A binder for this site on a GAF domain-containing protein from Alteromonadaceae faced a mixed chemical problem. The largely helical surface set aromatic rings and methionines, which favor nonpolar cover, among lysines and acidic residues, which need polar partners or water. All structures and outcomes here were computed rather than measured, with each effect judged from a modelled interface.

Target sequence: MEVGIKFPDFPKNETDRLLALYKLDILDTAPEARFDYITKKVKKYFDVSYVLVTIIDKERQWFKSCQGIELSETSRDISFCGHAINYNNIFYVPNALADERFFDNPLVLNEPYVRFYAGVPLIIFGEYAIGTLCLIDDQPRVLSDADLDMLQEFANMVIFEIEQREVERAKHP

Starting antibody Fv: VH: EVQLVESGGGLIQPGGSLRLSCAASGLDIEFFLMHWVRQAPGKGLEWVSVLINEDDGYYADSVKGRFTISRNNSKNTLYLQMNSLRAEDTAIYYCARLFTTNIPSWGQGTLVTVSS VL: DIQMTQSPSSVSASVGDRVTITCRASQGIYDRLAWYQQKPGKAPQLLIYAASNLASGVPPRFSGSGSGTDFTLTITSLQPEDFASYYCQQGKLLRSVTFGGGTKVEIK

Predicted complex (target, then binder):
Amino acid sequence: MEVGIKFPDFPKNETDRLLALYKLDILDTAPEARFDYITKKVKKYFDVSYVLVTIIDKERQWFKSCQGIELSETSRDISFCGHAINYNNIFYVPNALADERFFDNPLVLNEPYVRFYAGVPLIIFGEYAIGTLCLIDDQPRVLSDADLDMLQEFANMVIFEIEQREVERAKHP
Amino acid sequence: EVQLVESGGGLIQPGGSLRLSCAASGLDIEFFLMHWVRQAPGKGLEWVSVLINEDDGYYADSVKGRFTISRNNSKNTLYLQMNSLRAEDTAIYYCARLFTTNIPSWGQGTLVTVSS
Amino acid sequence: DIQMTQSPSSVSASVGDRVTITCRASQGIYDRLAWYQQKPGKAPQLLIYAASNLASGVPPRFSGSGSGTDFTLTITSLQPEDFASYYCQQGKLLRSVTFGGGTKVEIK
């Protein structure tokens, strides 16, 4: 019997989303201080196990910035962020073991034993959700309204760093 | 109930130095992009500086090399060290949170007058 | 470097008038524009963020519109407390902020 893992849906704009992502030339690049300073602030502010800037490629979730974990990528099919990019606001899972979409997910059943996820889609140029800024913990968590607002603020910083990076690249192709 | 209170302004001769302070309450300045904005008498708003990180300040061209932005997180206080002051630096100096798309905060300002 | 050109520099108007202030960016800034109101002797206060969203406590007679390079602040029925200076600010660049030159709204 097949395990009932819920795979993320594709956004309706998936083709254009991927084109916008590939134009950024951000996949498989070295870590950059412009993103790491944000993920460090976020990890300190929320005191969670892991903070990531994730990029959702066609079939993979690739990590542009990581705090607390040493991974470079996962499959898109098992990612929480693959689900999150289909929303315009924070995608929030206070306890993955109690969630019908995730209780049997490989990231929940195995290392890093995800219990808590909150991810803000990184909507670039006002239109394309290319990935997330996300919080992950191996314990369940509840976020206050103030915490949700702060997470959105930090995500806005990441969005603007991505867009500034693209402006700089476009001037010097 | 964010409150930003600037101090350290005053009358100074050209070539002199002043350090402005901005004491914050209701937010931890460590986690926000903090700015200095000035307004010369009868003039518009002019951005002066932002502190991205403890060692990572950015400045308007008019003050670059003369002004240094910094903070002390344990005192929750932002600073602007102003050196080689000129008459055109005369202004009310505001401490501000000017983040992306949501609620900014402004202090009440502190007056710096540079004249002989 | 994003230049913000704001016009007019001043407006003389009466209570009840419609006032329109414009701001033009030297390059595209999406919807990343804020409008501030500054009364004499006071710090600026946010009116509009992200081009069109009213800040908390701002009366609905204020509205903002535009995207890209051209932005407008409108006061649909001017009130006595609205006589002030108004500034736009680009919010696209984290490391360099630019204000428009300001518009003073005065009693006719």

Residues are numbered sequentially along each chain, not by an antibody scheme, and binder residues carry a VH or VL label. At the outset, VH CDR-H1 lay against target K41, K44, Y45 and M150, CDR-H3 reached target E153, M157 and F160, and the VL loops met target F125, F160, E161 and E163. Each step modified the parent, meaning the best design up to that point.

With VH F99L/P104A in CDR-H3, the binder was predicted to bind more strongly. VH F99 had rested against target E153 and M157, whereas the smaller leucine only grazed E153. Position 104 had no steady contact as proline or alanine. The contacts did not explain the gain, and neither substitution could be credited alone. Both were carried forward.

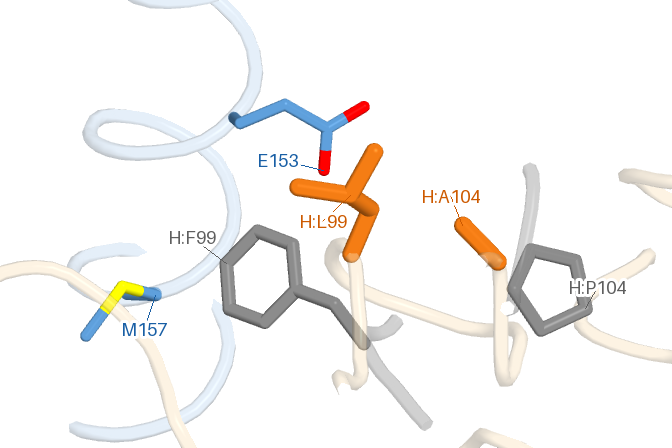
VH F99L/P104A beside target E153 and M157, with old side chains in gray, new ones in orange and target residues in blue. Throughout, dashed lines are the polar contacts of just the one model drawn; the description keeps to bonds found in a majority of the models.

When VH F32Y/E54S was introduced, the target was expected to be held far more weakly. VH F32 in CDR-H1 had leaned on target M150, but the tyrosine only brushed M150, E153 and M157. In CDR-H2, serine 54 met target Y37, where the glutamate had made no steady contact. The pose shifted, parting VH I52 from target Y37 and VL R32 from F160, and bringing VL R95 near the like charge of target R34. Either substitution might have caused the shift, and the parent stayed.

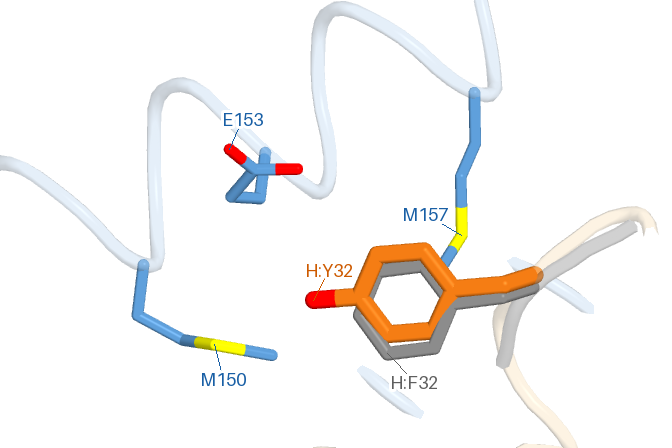
VH F32Y near target M150, E153 and M157, with the old binder laid onto the new pose.

Predicted binding strength for VH F31D with VL L94R was far lower than for the parent. VH F31 in CDR-H1 had covered target K41, K44 and Y45, while VL L94 in CDR-L3 lay against M157, F160 and E161. The variant could not be placed reliably, so its contacts were unknown. Charged groups are costly to bury, which may have made them poor replacements for this nonpolar cover. The pair was dropped.

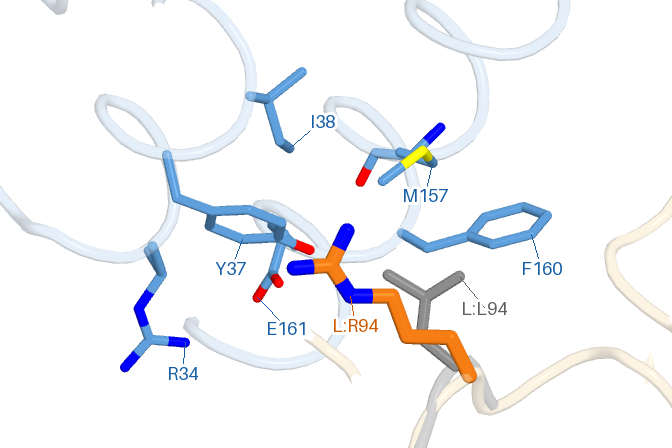
VL L94R laid onto the parent's pose, near target M157, F160 and E161.

Carrying VH I52Q and VL R32L, the binder was predicted to bind far less strongly. VH I52 had nestled against target Y37, and VL R32 in CDR-L1 had touched F160 and formed a salt bridge with E163. Glutamine is more polar than isoleucine, and leucine cannot pair with an acid, but no trustworthy pose emerged to show which mattered. Neither was kept.

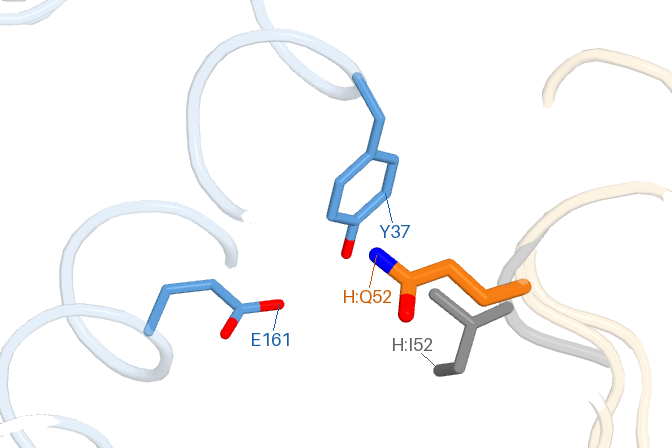
VH I52Q laid onto the parent's pose, with target Y37 and E161.

With VH E30Q/F31I and VL R32K/L94I, the modelled hold on the target was far weaker. VH E30 had made a salt bridge with target K44 and a backbone hydrogen bond to K41. Glutamine removed that charge, isoleucine replaced the ring at VH 31, and the VL substitutions reshaped the side chains facing target F160. The binding mode was again uncertain. Several modest changes at contact positions may have added up, and the parent was retained.

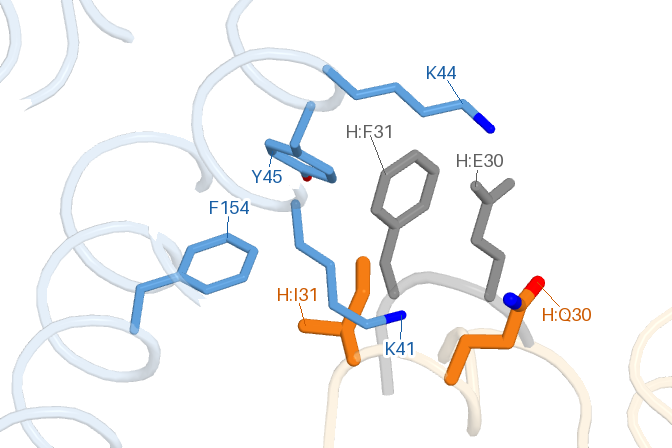
VH E30Q/F31I with target K41, K44, Y45 and F154.

Binding strength for VL L93N in CDR-L3 was computed to be higher than for the parent. The leucine had skimmed target Q164, and the asparagine only skimmed F160. The clearer differences lay elsewhere: VH T100 gained a hydrogen bond to target N156, VH T101 met Q152, and VH I103 met D149. Some packing was lost at VH E30, VL R32 and VL L94. The benefit was thus probably indirect, arising from better seating of CDR-H3. This variant became the parent.

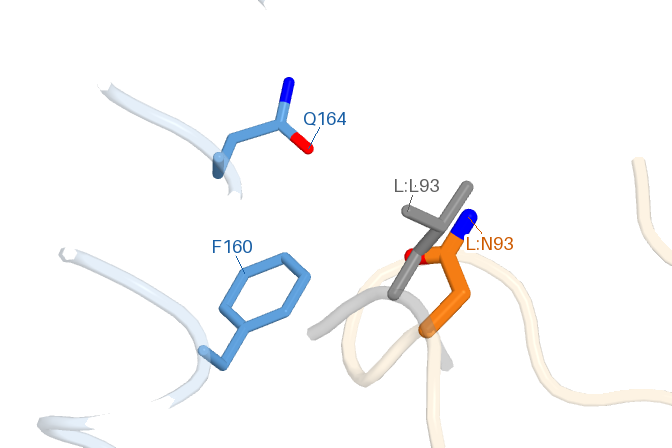
VL L93N near target F160 and Q164.

After VH I29L in CDR-H1, the binder was predicted to bind about as strongly as before. Neither isomer touched the target steadily, and a new contact between VH N53 and target Y37 brought no clear benefit. The parent was unchanged.

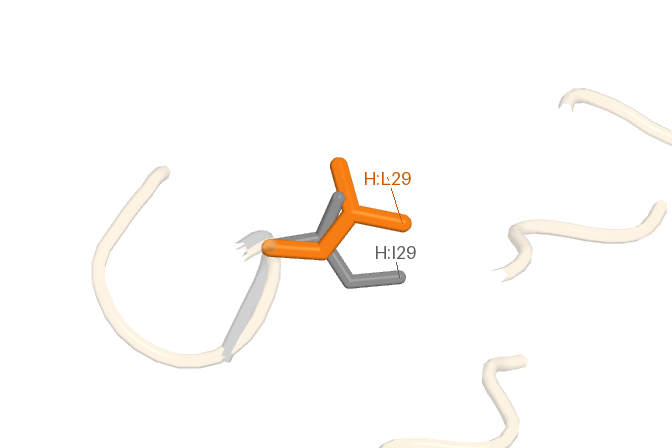
VH I29L, with no target residue close enough to be drawn.

With VH I29L/F32Y/L33N/I103G, the target was expected to be held more tightly. VH L29 still made no steady contact, and VH Y32 kept the aromatic contact with target M150. Asparagine 33 barely reached target M157, which the leucine had covered, and glycine 103 gave up the isoleucine's contacts with D149 and M150. VH I52 lost a backbone hydrogen bond to target K41, while VH T100 settled against N156. Removing bulk may have let CDR-H3 fit better, though no single substitution could be credited. All four were carried forward.

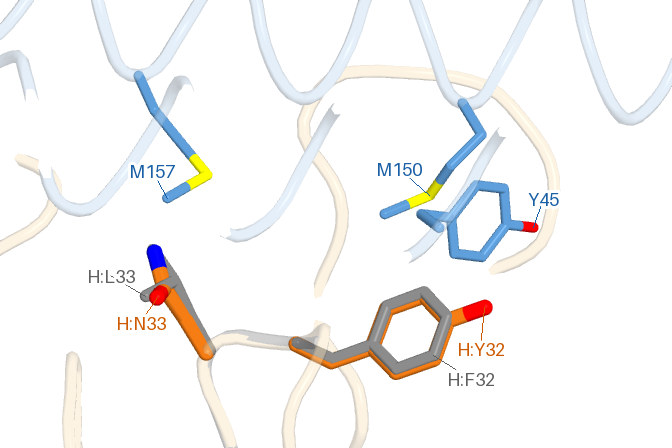
VH F32Y/L33N beside target Y45, M150 and M157.

Predicted binding strength for VL K92L in CDR-L3 fell below the parent's. The lysine had only glanced off target F160, whereas the leucine pressed against E163, a nonpolar group beside an acid. VH F31 gained contact with target F154, but VH T100 lost its hydrogen bonds to E153 and N156. Those polar losses plausibly outweighed the added packing, and the lysine stayed.

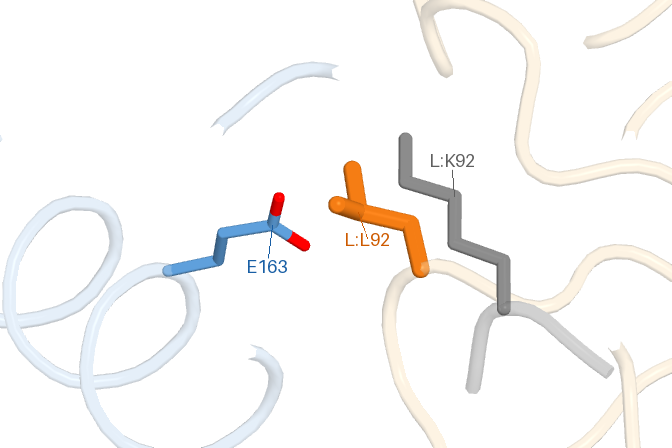
VL K92L beside target E163.

Given VH N53S in CDR-H2, the binder was predicted to bind about equally well. The asparagine had lightly touched target Y37 and K41, and the shorter serine made no steady contact. VH E30 lost its backbone hydrogen bond to K41, but framework residue VH R71 no longer sat near that like charge, so the effects may have cancelled. The substitution was not adopted.

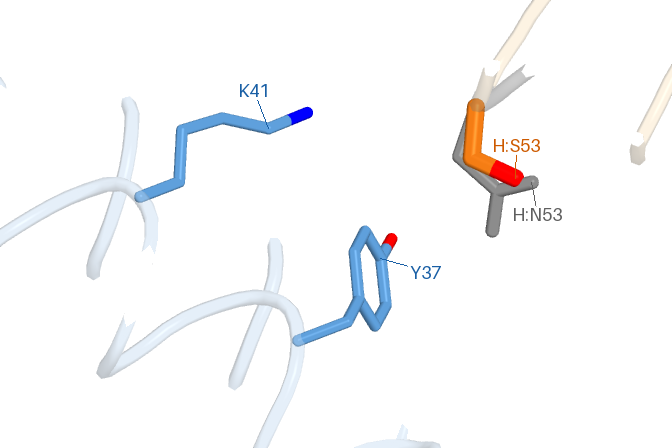
VH N53S near target Y37 and K41.

With VL R95L in CDR-L3, the target was expected to be held more weakly. The arginine had lain against target F160 and formed salt bridges with E161 and E168, despite the nearby positive charge of R34. Leucine kept only the F160 contact, and backbone hydrogen bonds from VH E30 to target K41 and VH T100 to E153 also disappeared. The charge pairing seemed worth more than relief from repulsion, so the arginine remained.

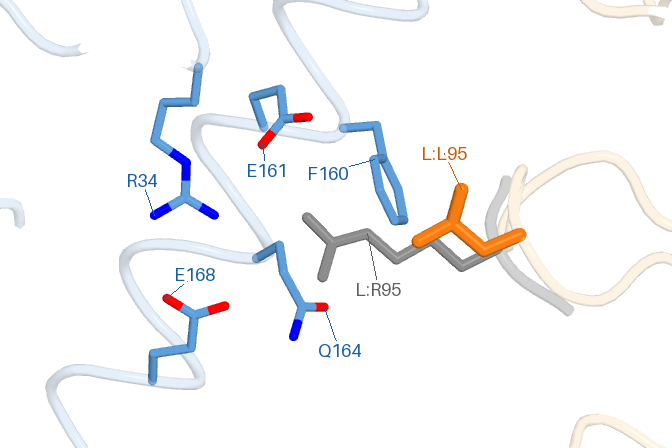
VL R95L among target R34, F160, E161, Q164 and E168.

Computed binding strength for the reversion VH Y32F was about level with the parent's. Either ring rested on target M150, although VH T100 lost its packing against N156. The hydroxyl therefore appeared dispensable, suggesting that the earlier setback with VH F32Y/E54S came from the serine or from that parent's context. Tyrosine was retained.

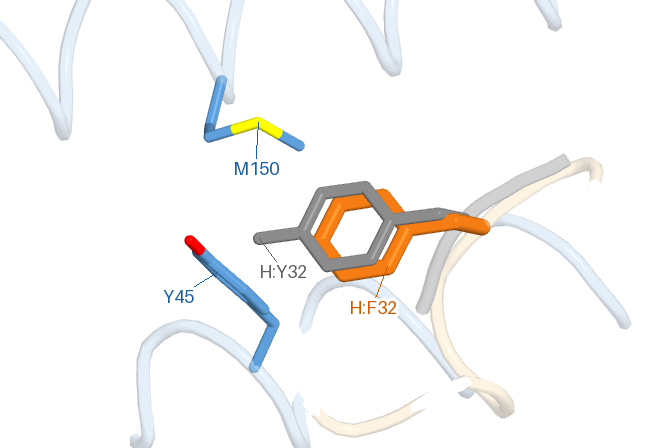
VH Y32F beside target Y45 and M150.

Bearing the framework substitution VL Y49F, the binder was predicted to bind much as the parent did. Neither ring made steady contact with the target, so the hydroxyl apparently had little to contribute. The parent stood.

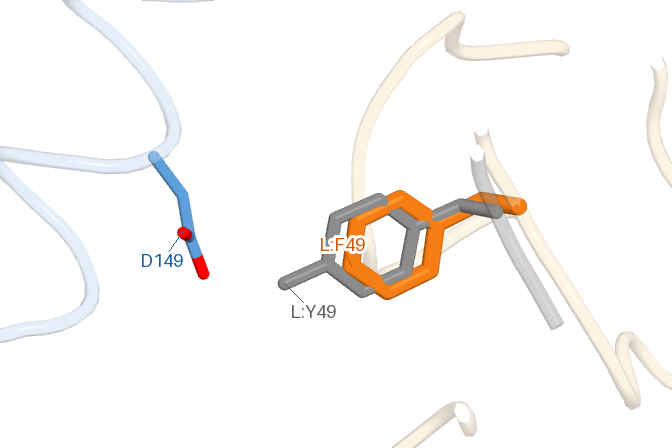
VL Y49F with target D149.

When VL R32Y/G91A was introduced, the modelled hold on the target was about equally tight. VL 32 exchanged its salt bridge with target E163 for a hydrogen bond and packing with N156, while VL Y30 took over E163 with a hydrogen bond and close contact. Position 91 in CDR-L3 stayed off the interface, and VL R95 lost its salt bridge with target E168. New polar contacts apparently offset the old ones, and the pair was not kept.

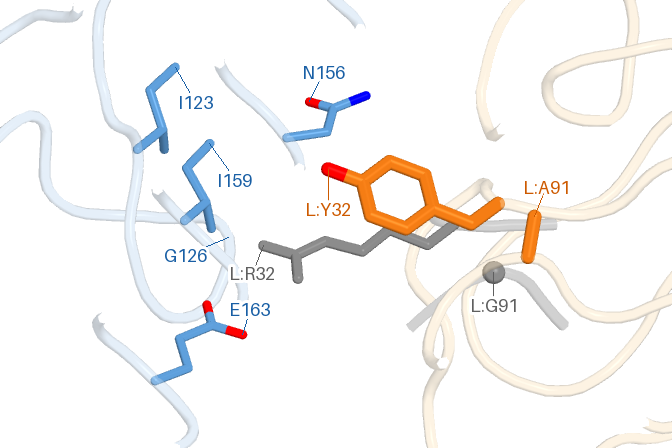
VL R32Y/G91A near target N156, I159 and E163.

Predicted binding strength for the reversion VH L99F was roughly level with the parent's. Both side chains lay against target E153, and the ring also reached M150 without evident benefit. The opening gain may therefore have owed more to VH P104A, although the background had since changed. Leucine stayed.

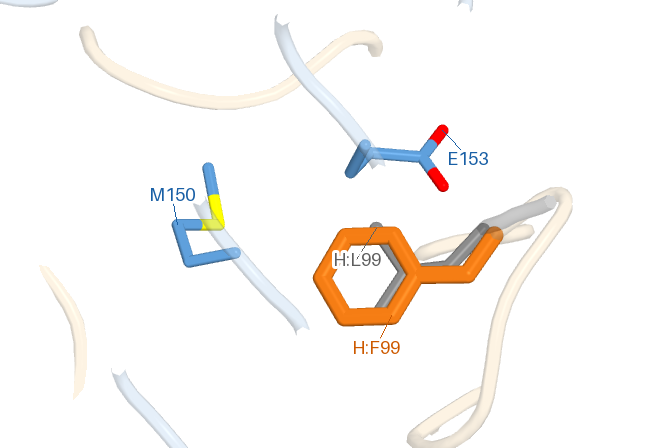
VH L99F beside target M150 and E153.

The best design overall carried VH I29L/F32Y/L33N/F99L/I103G/P104A and VL L93N. It had a confidently modelled interface and was predicted to bind far more strongly than the starting Fv.

Final sequence: VH: EVQLVESGGGLIQPGGSLRLSCAASGLDLEFYNMHWVRQAPGKGLEWVSVLINEDDGYYADSVKGRFTISRNNSKNTLYLQMNSLRAEDTAIYYCARLLTTNGASWGQGTLVTVSS VL: DIQMTQSPSSVSASVGDRVTITCRASQGIYDRLAWYQQKPGKAPQLLIYAASNLASGVPPRFSGSGSGTDFTLTITSLQPEDFASYYCQQGKNLRSVTFGGGTKVEIK

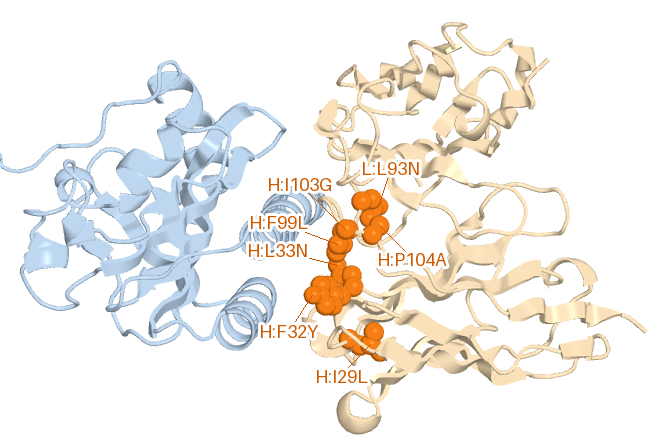
The final complex, with the target in pale blue, the binder in pale orange and side chains that differ from the start as orange spheres.

For this target, the predictions favored nonpolar cover combined with well-placed polar partners. The cover came from VH F31 over target K41, K44 and Y45, either aromatic ring at VH 32 against M150, and VL L94 over M157 and F160. The polar partners were VH E30 for target K44, VL R95 for E161 and E168, and VH T100 and T101 for E153, with T100 also bonding to N156. Target E163 accepted either a salt bridge from VL R32 or a hydrogen bond from VL Y30.

The predictions also favored asparagine over leucine at VL 93 and, as a group, the substitutions that included smaller residues at VH 33 and 103. They disfavored leucine in place of the positive side chains at VL 92 and 95, charges at VH 31 and VL 94 together, and simultaneous changes to several of the main contact positions. Extra hydrophobic contact was not enough in itself, especially when it came at the expense of the CDR-H3 hydrogen bonds.